# Editing an antibody Fv against magnetosome protein MamB

Target, MamB from Magnetospira sp. (possibly a single domain): MGSSHHHHHHSSGLVPRGSHMNDVLVDAYNIAKDSQHVHGVHYIRGRNVGEDVHLDINIYVDADLKVFESDLVADAIRRKIEAEVDHVRDVHVGVTPVRIAA

Starting Fv, numbered sequentially along each chain: VH: EVQLQQSGPGLVKPSQTLSLTCAISGDSVSSRGSFWNWIRQSPSRGLEWLGRTYYSSSWRNDYAVSVKSRITINPDTSKNQFSLQLNSVTPEDTAVYYCARPPDNDGNKWNPNTLGVWGQGTMVTVSS VL: QAVVTQPASVSGSPGQSITISCTGTSSDIGGNVYISWYQQHPGKAPKLIIYENSKRPSGISYRFSGSKSGNTASLTISGLQAEDEANYYCSSYFDNDSFGGGTKVTVL

In silico complex, binder last:
């Protein structure tokens, strides 16, 4: 019971696990995928902690991006996920550099 | 258990539209976290990802650049299936077409880009 | 365009180990991209046997192992059996990405 009834119109009403996780994972994926300088999502990992999901996302960025630029990208995604995704907590956004073909 | 059952004609004339359907059992086409893919396989080019559809607040599509101008993938929630339409086909579009979905995530990780559940395949020949 | 390459064929005797390579350009396999492996028997759909370079889905035999070093991923089949005779495909996911050309495994 509980927070699975949050304002995601597609949340399961009676199953507290699983339905929150999938909603969090898909919503976070779309935020990361659509973000500036992101060339894809390497992996997403969620862990249930009570009613909340602790989230670990890794994104692909251009290997030529400077360290501070990749940090800004990761921080922007973290803030947007924390602001827009219900039931999420302790969001970590990691980066994986990849060489982009010309 | 999730199963994918394909249907559609095996012969299409050049310049026409190839149209296939993938029926889903054991899951919902609108299920969050399920990404519904089409892949094709030809003897000369091997396996080739074409695109996908999935639900997240709204229906979303990703299409391979090589077919983006000609492809449409649509869900049908009332029939619990999704379709492939490929316009203006040529003999180069002759292939076995597969639908596929990522594997179940029964742990704390999710990998939407692998293909764990596959339909049986449909051989489509484009010929006059 | 294929951005990963595989040998066309590999053969081995029952009980032996064989290894299939998957080599990419620096932009596709370059150390950081996850690789998956699929097995396909004739007339059948592909079946996922390795994901995230080295992980096996439930129901996949321990005889299948994956690894990646530098720009090359490897699938090793130990204790080779007749049922392992099939085509094997590697796939890299980076930007709605590509499959290798496939490797036919023959059991002698």
């Amino acid at each position: 019971m509980g927070s699975s009834h949050h304002h995601h119109h597609h949340s399961s009403g009676l199953v507290p696990r699983g339905s929150h996780m999938n909603d969090v994972l898909v919503d976070a994926y779309n935020i990361a995928k659509d973000s500036q300088h992101v060339h894809g999502v390497h992996y997403i990992r969620g862990r249930n902690v009570g009613e909340d999901v602790h989230l670990d996302i890794n994104i692909y960025v251009d290997a030529d991006l400077k360290v501070f630029e990749s940090d800004l990208v990761a921080d922007a995604i973290r803030r947007k996920i924390e602001a827009e995704v219900d039931h999420v907590r302790d969001v970590h956004v990691g980066v994986t550099p990849v060489r982009i073909a010309a | 258990e999730v199963q994918l059952q394909q249907s559609g004609p095996g012969l299409v004339k050049p310049s026409q539209t190839l149209s296939l359907t993938c029926a889903i059992s054991g899951d919902s086409v609108s299920s969050r976290g399920s990404f519904w893919n089409w892949i094709r396989q030809s003897p000369s080019r091997g396996l080739e990802w074409l695109g996908r559809t999935y639900y997240s607040s709204s229906w979303r599509n990703d299409y391979a650049v090589s077919v983006k101008s000609r492809i449409t993938i649509n869900p049908d929630t009332s029939k619990n299936q999704f379709s492939l339409q490929l316009n203006s086909v040529t003999p180069e579009d002759t292939a076995v077409y597969y639908c596929a979905r990522p594997p179940d995530n029964d742990g704390n990780k999710w990998n939407p880009n692998t293909l764990g559940v596959w339909g049986q395949g449909t051989m489509v020949t484009v010929s006059s | 365009q294929a951005v990963v390459t595989q040998p066309a064929s590999v053969s081995g005797s029952p009980g032996q180990s064989i290894t299939i390579s998957c080599t990419g350009t620096s932009s596709d396999i370059g150390g950081n991209v996850y690789i998956s492996w699929y097995q396909q028997h004739p007339g059948k759909a592909p079946k996922l046997i390795i994901y995230e370079n080295s992980k096996r889905p439930s129901g996949i035999s321990y005889r299948f192992s994956g690894s990646k070093s530098g720009n090359t991923a490897s699938l090793t089949i130990s204790g080779l059996q007749a049922e392992d005779e099939a085509n094997y495909y590697c796939s890299s996911y980076f930007d709605n990405d590509s499959f290798g050309g496939g490797t036919k495994v023959t059991v002698l």

All structures and binding effects here are computed, not measured.

## Mutant 1

Note on heavy-chain S56Y/R60Y/N108D: predicted binding goes down sharply against the starting design, the first incumbent. In CDR-H2, S56 hydrogen-bonds to target helix residues D27 and N30, while R60 forms a salt bridge with target D34. N108 in CDR-H3 pairs backbones with target G46. The mutant has no reliable pose, so its contacts are unknown; two tyrosines may crowd the helix.

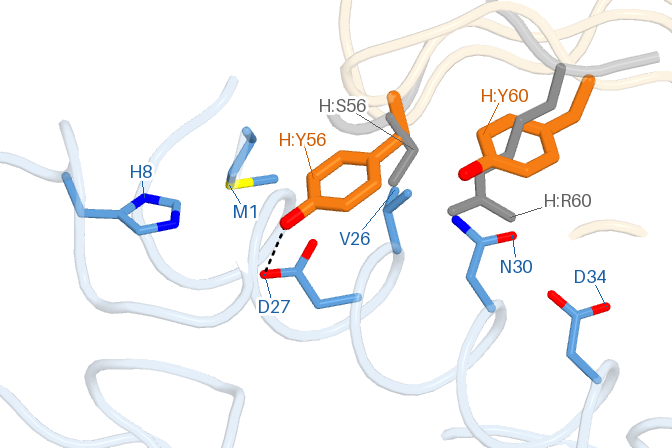
Heavy-chain S56Y/R60Y near target D27, N30 and D34, with old side chains gray, new ones orange and target residues blue. In every panel, a dashed line is a polar contact in that particular model; the discussion ignores those that don't recur across predictions.

## Mutant 2

The variant carrying heavy-chain G33Y and light-chain Y93I/D95T is predicted to be a far weaker binder than the incumbent. The original contacts are faint: G33 with target V26, Y93 with target Y29, V41 and Y60, and D95 with target H39. The mutant cannot be placed with confidence. A ring may not fit where glycine sits, but the edits are not separable.

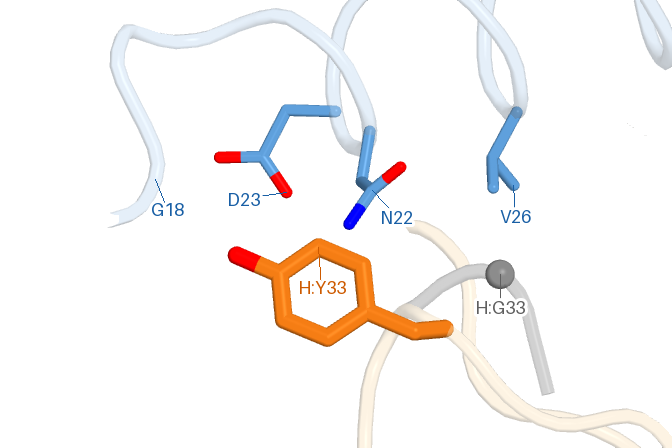
Heavy-chain G33Y near target N22, D23 and V26.

## Mutant 3

Once heavy-chain S56A and light-chain N32L are introduced, the Fv becomes a weaker binder in the model. Alanine lacks the hydroxyl that S56 offers target D27 and N30. Leucine lacks the amide with which N32, in CDR-L1, reaches the backbone of target P97. Losing these polar groups is a plausible cost, although no dependable pose confirms it.

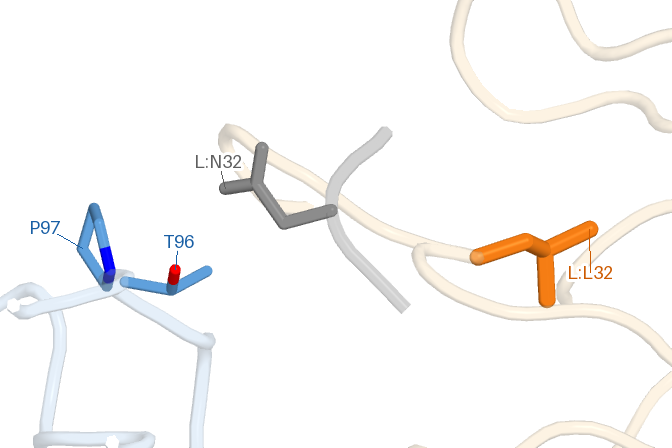
Light-chain N32L, laid onto the earlier design's pose, beside target T96 and P97.

## Mutant 4

If the Fv is edited by heavy-chain F35W/W110F and light-chain Y34T, it is expected to bind much less strongly. In the incumbent, W110 of CDR-H3 nestles among target L25, V26, Y29 and I44, F35 meets target Y29, and Y34 lies against target H42 and Y43. The new pose is uncertain. Resizing three aromatic residues together probably spoils their fit.

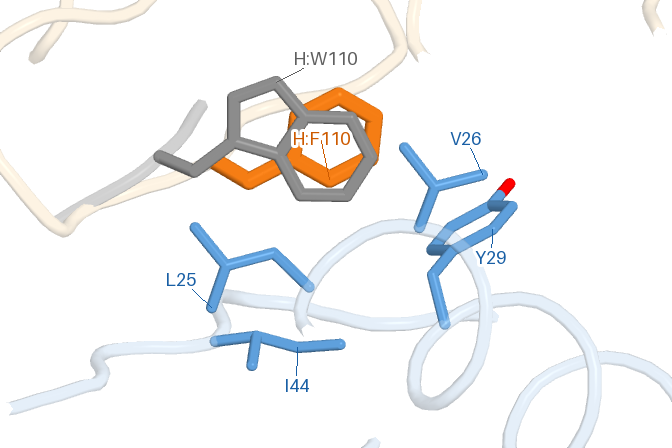
Heavy-chain W110F with target L25, V26, Y29 and I44.

## Mutant 5

The Fv is modified through heavy-chain S56D/W110F/P112N, and its predicted affinity falls. No trustworthy pose emerges. Aspartate at 56 would face the like charge of target D27, phenylalanine would cover less of the hydrophobic patch than W110, and asparagine would replace the proline ring resting against target Y29. Any of these could contribute.

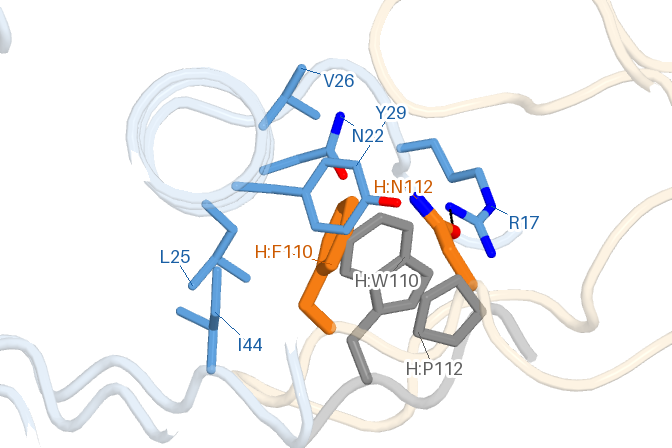
Heavy-chain W110F/P112N near target L25, V26, Y29 and I44.

## Mutant 6

Heavy-chain K109A with light-chain N32D/F94P renders the Fv less sticky toward the target in the prediction. The pose shifts. A109 gains contact with target R45, which lysine only grazes. D32 keeps a backbone hydrogen bond to target H42 but loses target T96 and P97. Where F94 in CDR-L3 spans target H39, Y60, V98 and I100, proline reaches only Y60. The thinner light-chain contact may outweigh the gains.

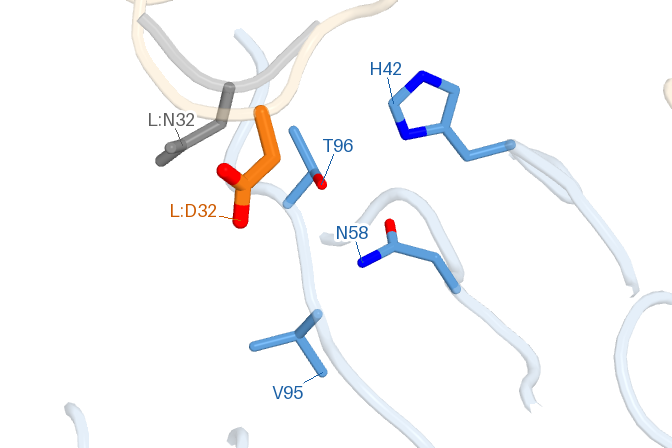
Light-chain N32D, with the old binder laid onto the new pose, near target H42, V95 and T96.

## Mutant 7

Note on heavy-chain Y55F/S56D and light-chain Y34E: computed binding drops steeply. Y55 only brushes target V26, whereas S56 and Y34 make firmer contacts. The mutant's placement is unresolved, but chemistry suggests two liabilities: an acid beside target D27, and loss of the ring against target H42 and Y43.

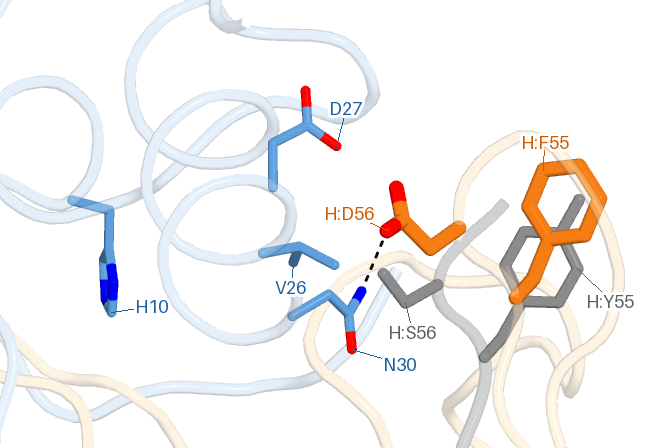
Heavy-chain Y55F/S56D near target V26, D27 and N30.

## Mutant 8

The variant with heavy-chain R60Q and light-chain V33L is a stronger predicted binder and becomes the incumbent. Q60 stays against target N30 but gives up the salt bridge to target D34. The longer L33 settles against target Y60, which valine scarcely reaches. Heavy-chain Y54 adds contact with target Y29 and K33, while heavy-chain R32 loses its salt bridge to target D27. Better packing may more than repay the lost charge pairs, though neither edit is tested alone.

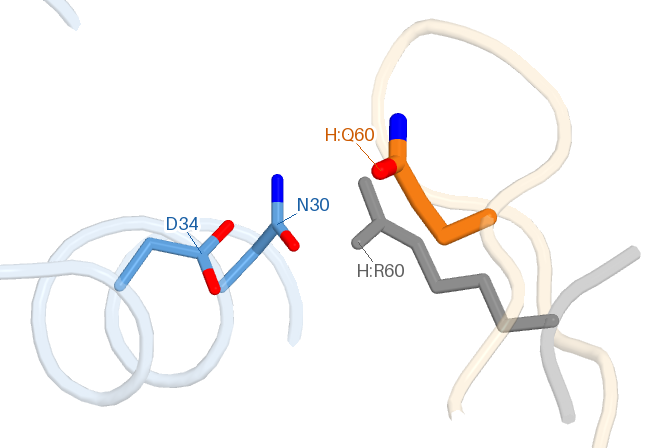
Heavy-chain R60Q beside target N30 and D34.

## Mutant 9

Once heavy-chain Y54K and light-chain N32S/L33G are introduced, modelled binding becomes far weaker. In the incumbent, Y54 in CDR-H2 lies along target V26, Y29, N30 and K33, hydrogen-bonding to the last two. N32 and L33 cover target Y60, T96 and P97. No credible pose remains, perhaps because the edits strip side-chain surface from both chains and bring a lysine near target K33.

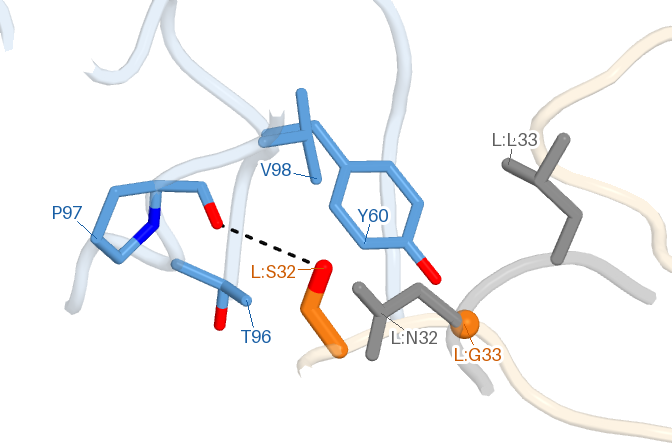
Light-chain N32S/L33G with target Y60, T96, P97 and V98.

## Mutant 10

If the Fv is edited by light-chain D95H, it is predicted to bind more strongly, and this mutant takes over as incumbent. D95 in CDR-L3 only skims target H39, and histidine makes no lasting contact. Heavy-chain D62 gains a hydrogen bond to target Y29, while light-chain F94 loses target H39 and I100. The gain belongs to this single edit, but the contacts do not clearly explain it.

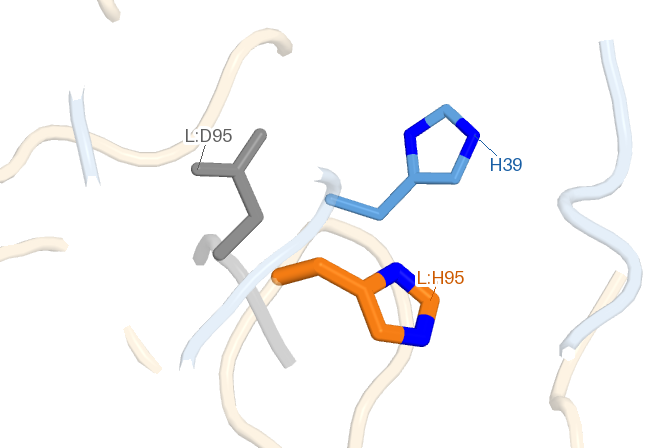
Light-chain D95H near target H39.

## Mutant 11

The Fv is modified through heavy-chain K109R, and its predicted affinity holds about steady. Lysine lies against target strand residues Y43 and R45; arginine keeps only Y43. One long, positive side chain seems to serve about as well as the other. The incumbent stays.

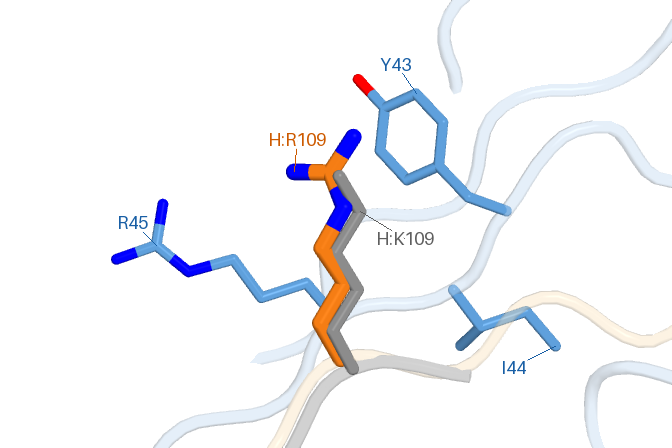
Heavy-chain K109R beside target Y43, I44 and R45.

## Mutant 12

Heavy-chain R52I with light-chain N32F leaves the Fv less sticky in the model. Isoleucine loses the hydrogen bond from R52, in CDR-H2, to target Y29. F32 keeps target T96 and makes a backbone hydrogen bond to target H42, but cannot bond to P97 as asparagine does. The pose shifts, and heavy-chain D62 loses its salt bridge with target K33. These combined polar losses may account for the decline.

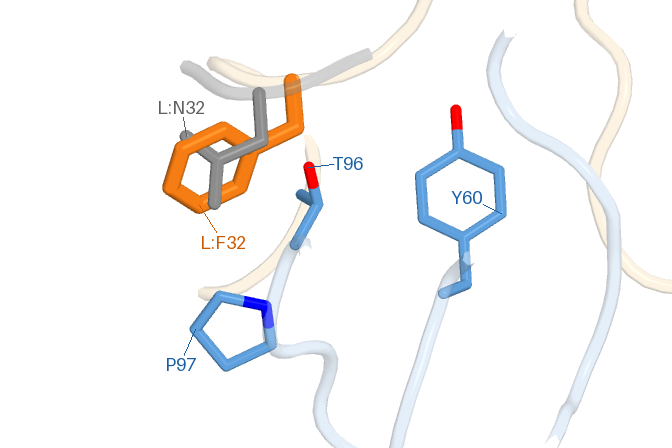
Light-chain N32F with target Y60, T96 and P97.

## Mutant 13

Note on light-chain K55E/F94L: predicted binding stays roughly put, and the incumbent is kept. Position 55 in CDR-L2 has no consistent target contact with either charge. L94 meets target V98, whereas F94 has no stable contact in this comparison. Heavy-chain W110 loses its backbone bond to target I44, so gains and losses may cancel.

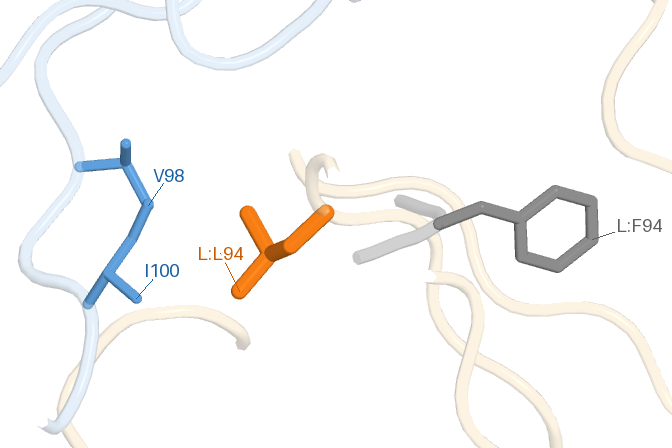
Light-chain F94L near target V98 and I100.

## Mutant 14

The variant combining heavy-chain K109R and light-chain D97P is computed to be a stronger binder, making it the incumbent. R109 contacts target Y43 and R45, despite the latter's like charge. Neither residue at 97 holds a target contact, but nearby light-chain Y93 gains a hydrogen bond to the backbone of target H42, and light-chain F94 regains target I100. Since K109R alone changes little, D97P or the pairing probably matters, perhaps through proline shaping CDR-L3.

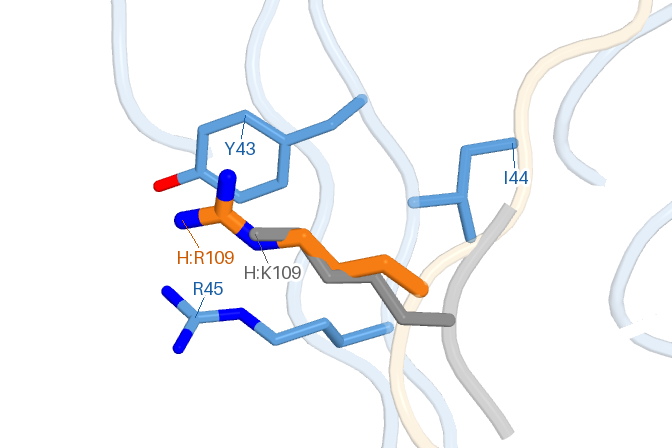
Heavy-chain K109R with target Y43, I44 and R45.

## Mutant 15

Once heavy-chain Y54D/D106H is introduced, the Fv is expected to bind more weakly. Aspartate retains none of the contacts Y54 makes with target V26, Y29, N30 and K33. Position 106 in CDR-H3 has no persistent contact before or after. The pose shifts and heavy-chain F35 loses target V26, making the missing tyrosine the likelier cause.

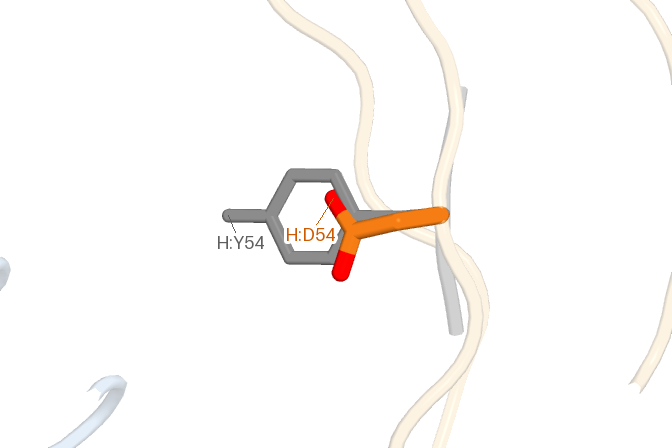
Heavy-chain Y54D, with the old binder laid onto the new pose and no target residue close enough to draw.

## Mutant 16

If the Fv is edited by heavy-chain R52Q and light-chain K55E/F94L, it is predicted to bind more strongly, and all three edits pass into the incumbent. Q52 gives up the hydrogen bond to target Y29. L94 keeps target Y60 and V98 but not I100, and E55 still makes no regular contact. Elsewhere, light-chain E52 gains a salt bridge to target R45 and light-chain H95 pairs backbones with target H39, while heavy-chain N108 loses its bond to target G46.

K55E/F94L is about neutral on an earlier incumbent, so R52Q or the changed background may make the difference. Either way, the bond from heavy-chain R52 appears dispensable.

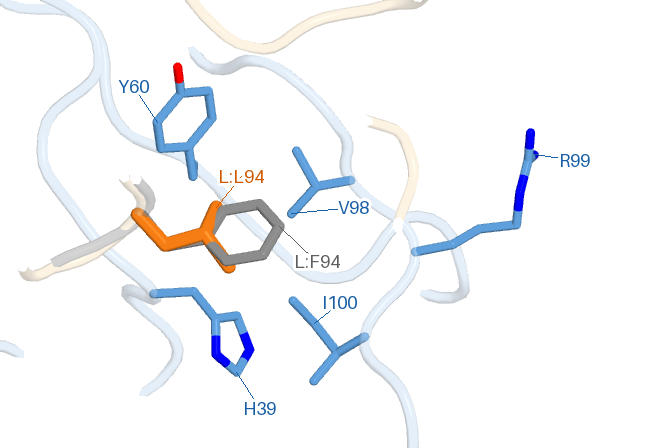
Light-chain F94L among target H39, Y60, V98 and I100.

## Mutant 17

The Fv is modified through heavy-chain Y54V and light-chain L33R, and its predicted affinity falls a long way. Valine only grazes target V26 and N30, and lacks tyrosine's hydrogen bonds to target N30 and K33. Arginine makes scant contact with target Y60, where leucine sits closely. Heavy-chain D62 also loses its salt bridge to target K33. Both chains seem to loosen their hold, and the incumbent stands.

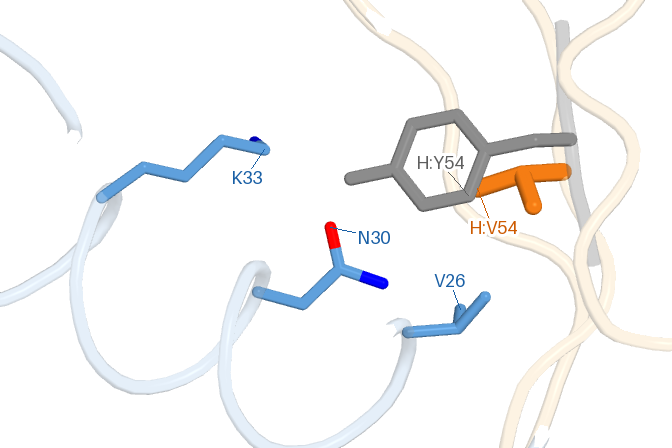
Heavy-chain Y54V beside target V26, N30 and K33.

## What the predictions favor

The best design is mutant 16, carrying heavy-chain R52Q/R60Q/K109R and light-chain V33L/K55E/F94L/D95H/D97P. Its modelled interface is confident, and its predicted binding is far better than at the start.

Final sequence: VH: EVQLQQSGPGLVKPSQTLSLTCAISGDSVSSRGSFWNWIRQSPSRGLEWLGQTYYSSSWQNDYAVSVKSRITINPDTSKNQFSLQLNSVTPEDTAVYYCARPPDNDGNRWNPNTLGVWGQGTMVTVSS VL: QAVVTQPASVSGSPGQSITISCTGTSSDIGGNLYISWYQQHPGKAPKLIIYENSERPSGISYRFSGSKSGNTASLTISGLQAEDEANYYCSSYLHNPSFGGGTKVTVL

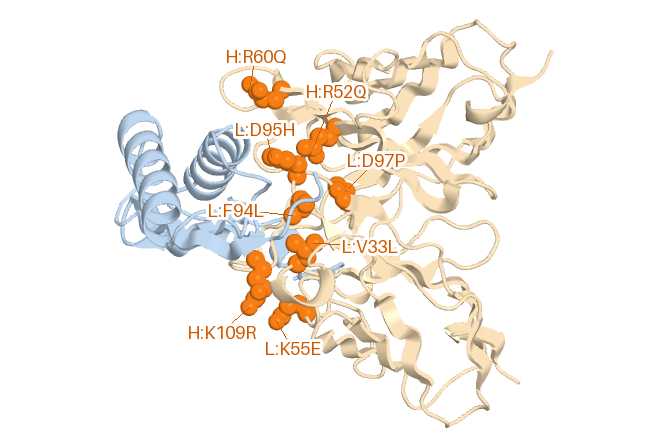
The whole final complex, with the target pale blue, the binder pale orange and side chains that differ from the start as orange spheres.

On the target's helix, the predictions favor aromatic cover with polar edges. Heavy-chain W110 fills the patch of target L25, V26, Y29 and I44, helped at Y29 by heavy-chain F35 and P112. Heavy-chain Y54 supplies both a ring and hydrogen bonds to target N30 and K33. Around these sit a small hydroxyl at heavy-chain 56, a positive heavy-chain R32 for target D23 and D27, and a negative heavy-chain D62 for target K33. Neutral glutamine serves at heavy-chain 52 and 60.

On the target's strands and loops, they favor light-chain leucines at 33 and 94 against target Y60, an aromatic light-chain Y34 against target H42 and Y43, and the amide of light-chain N32 for the target P97 backbone. Light-chain acids D28 and E52 pair with target R99 and R45, respectively. In CDR-L3, histidine is preferred to aspartate at 95, and in the final model it lies along target V38 to G40; proline at 97 may help indirectly.

The predictions argue against shrinking heavy-chain W110, replacing heavy-chain Y54, S56 or light-chain N32, and putting small or charged residues at light-chain 33 or 34. Each of these changes comes only alongside other edits, so the warnings rest on recurring losses and plausible chemistry.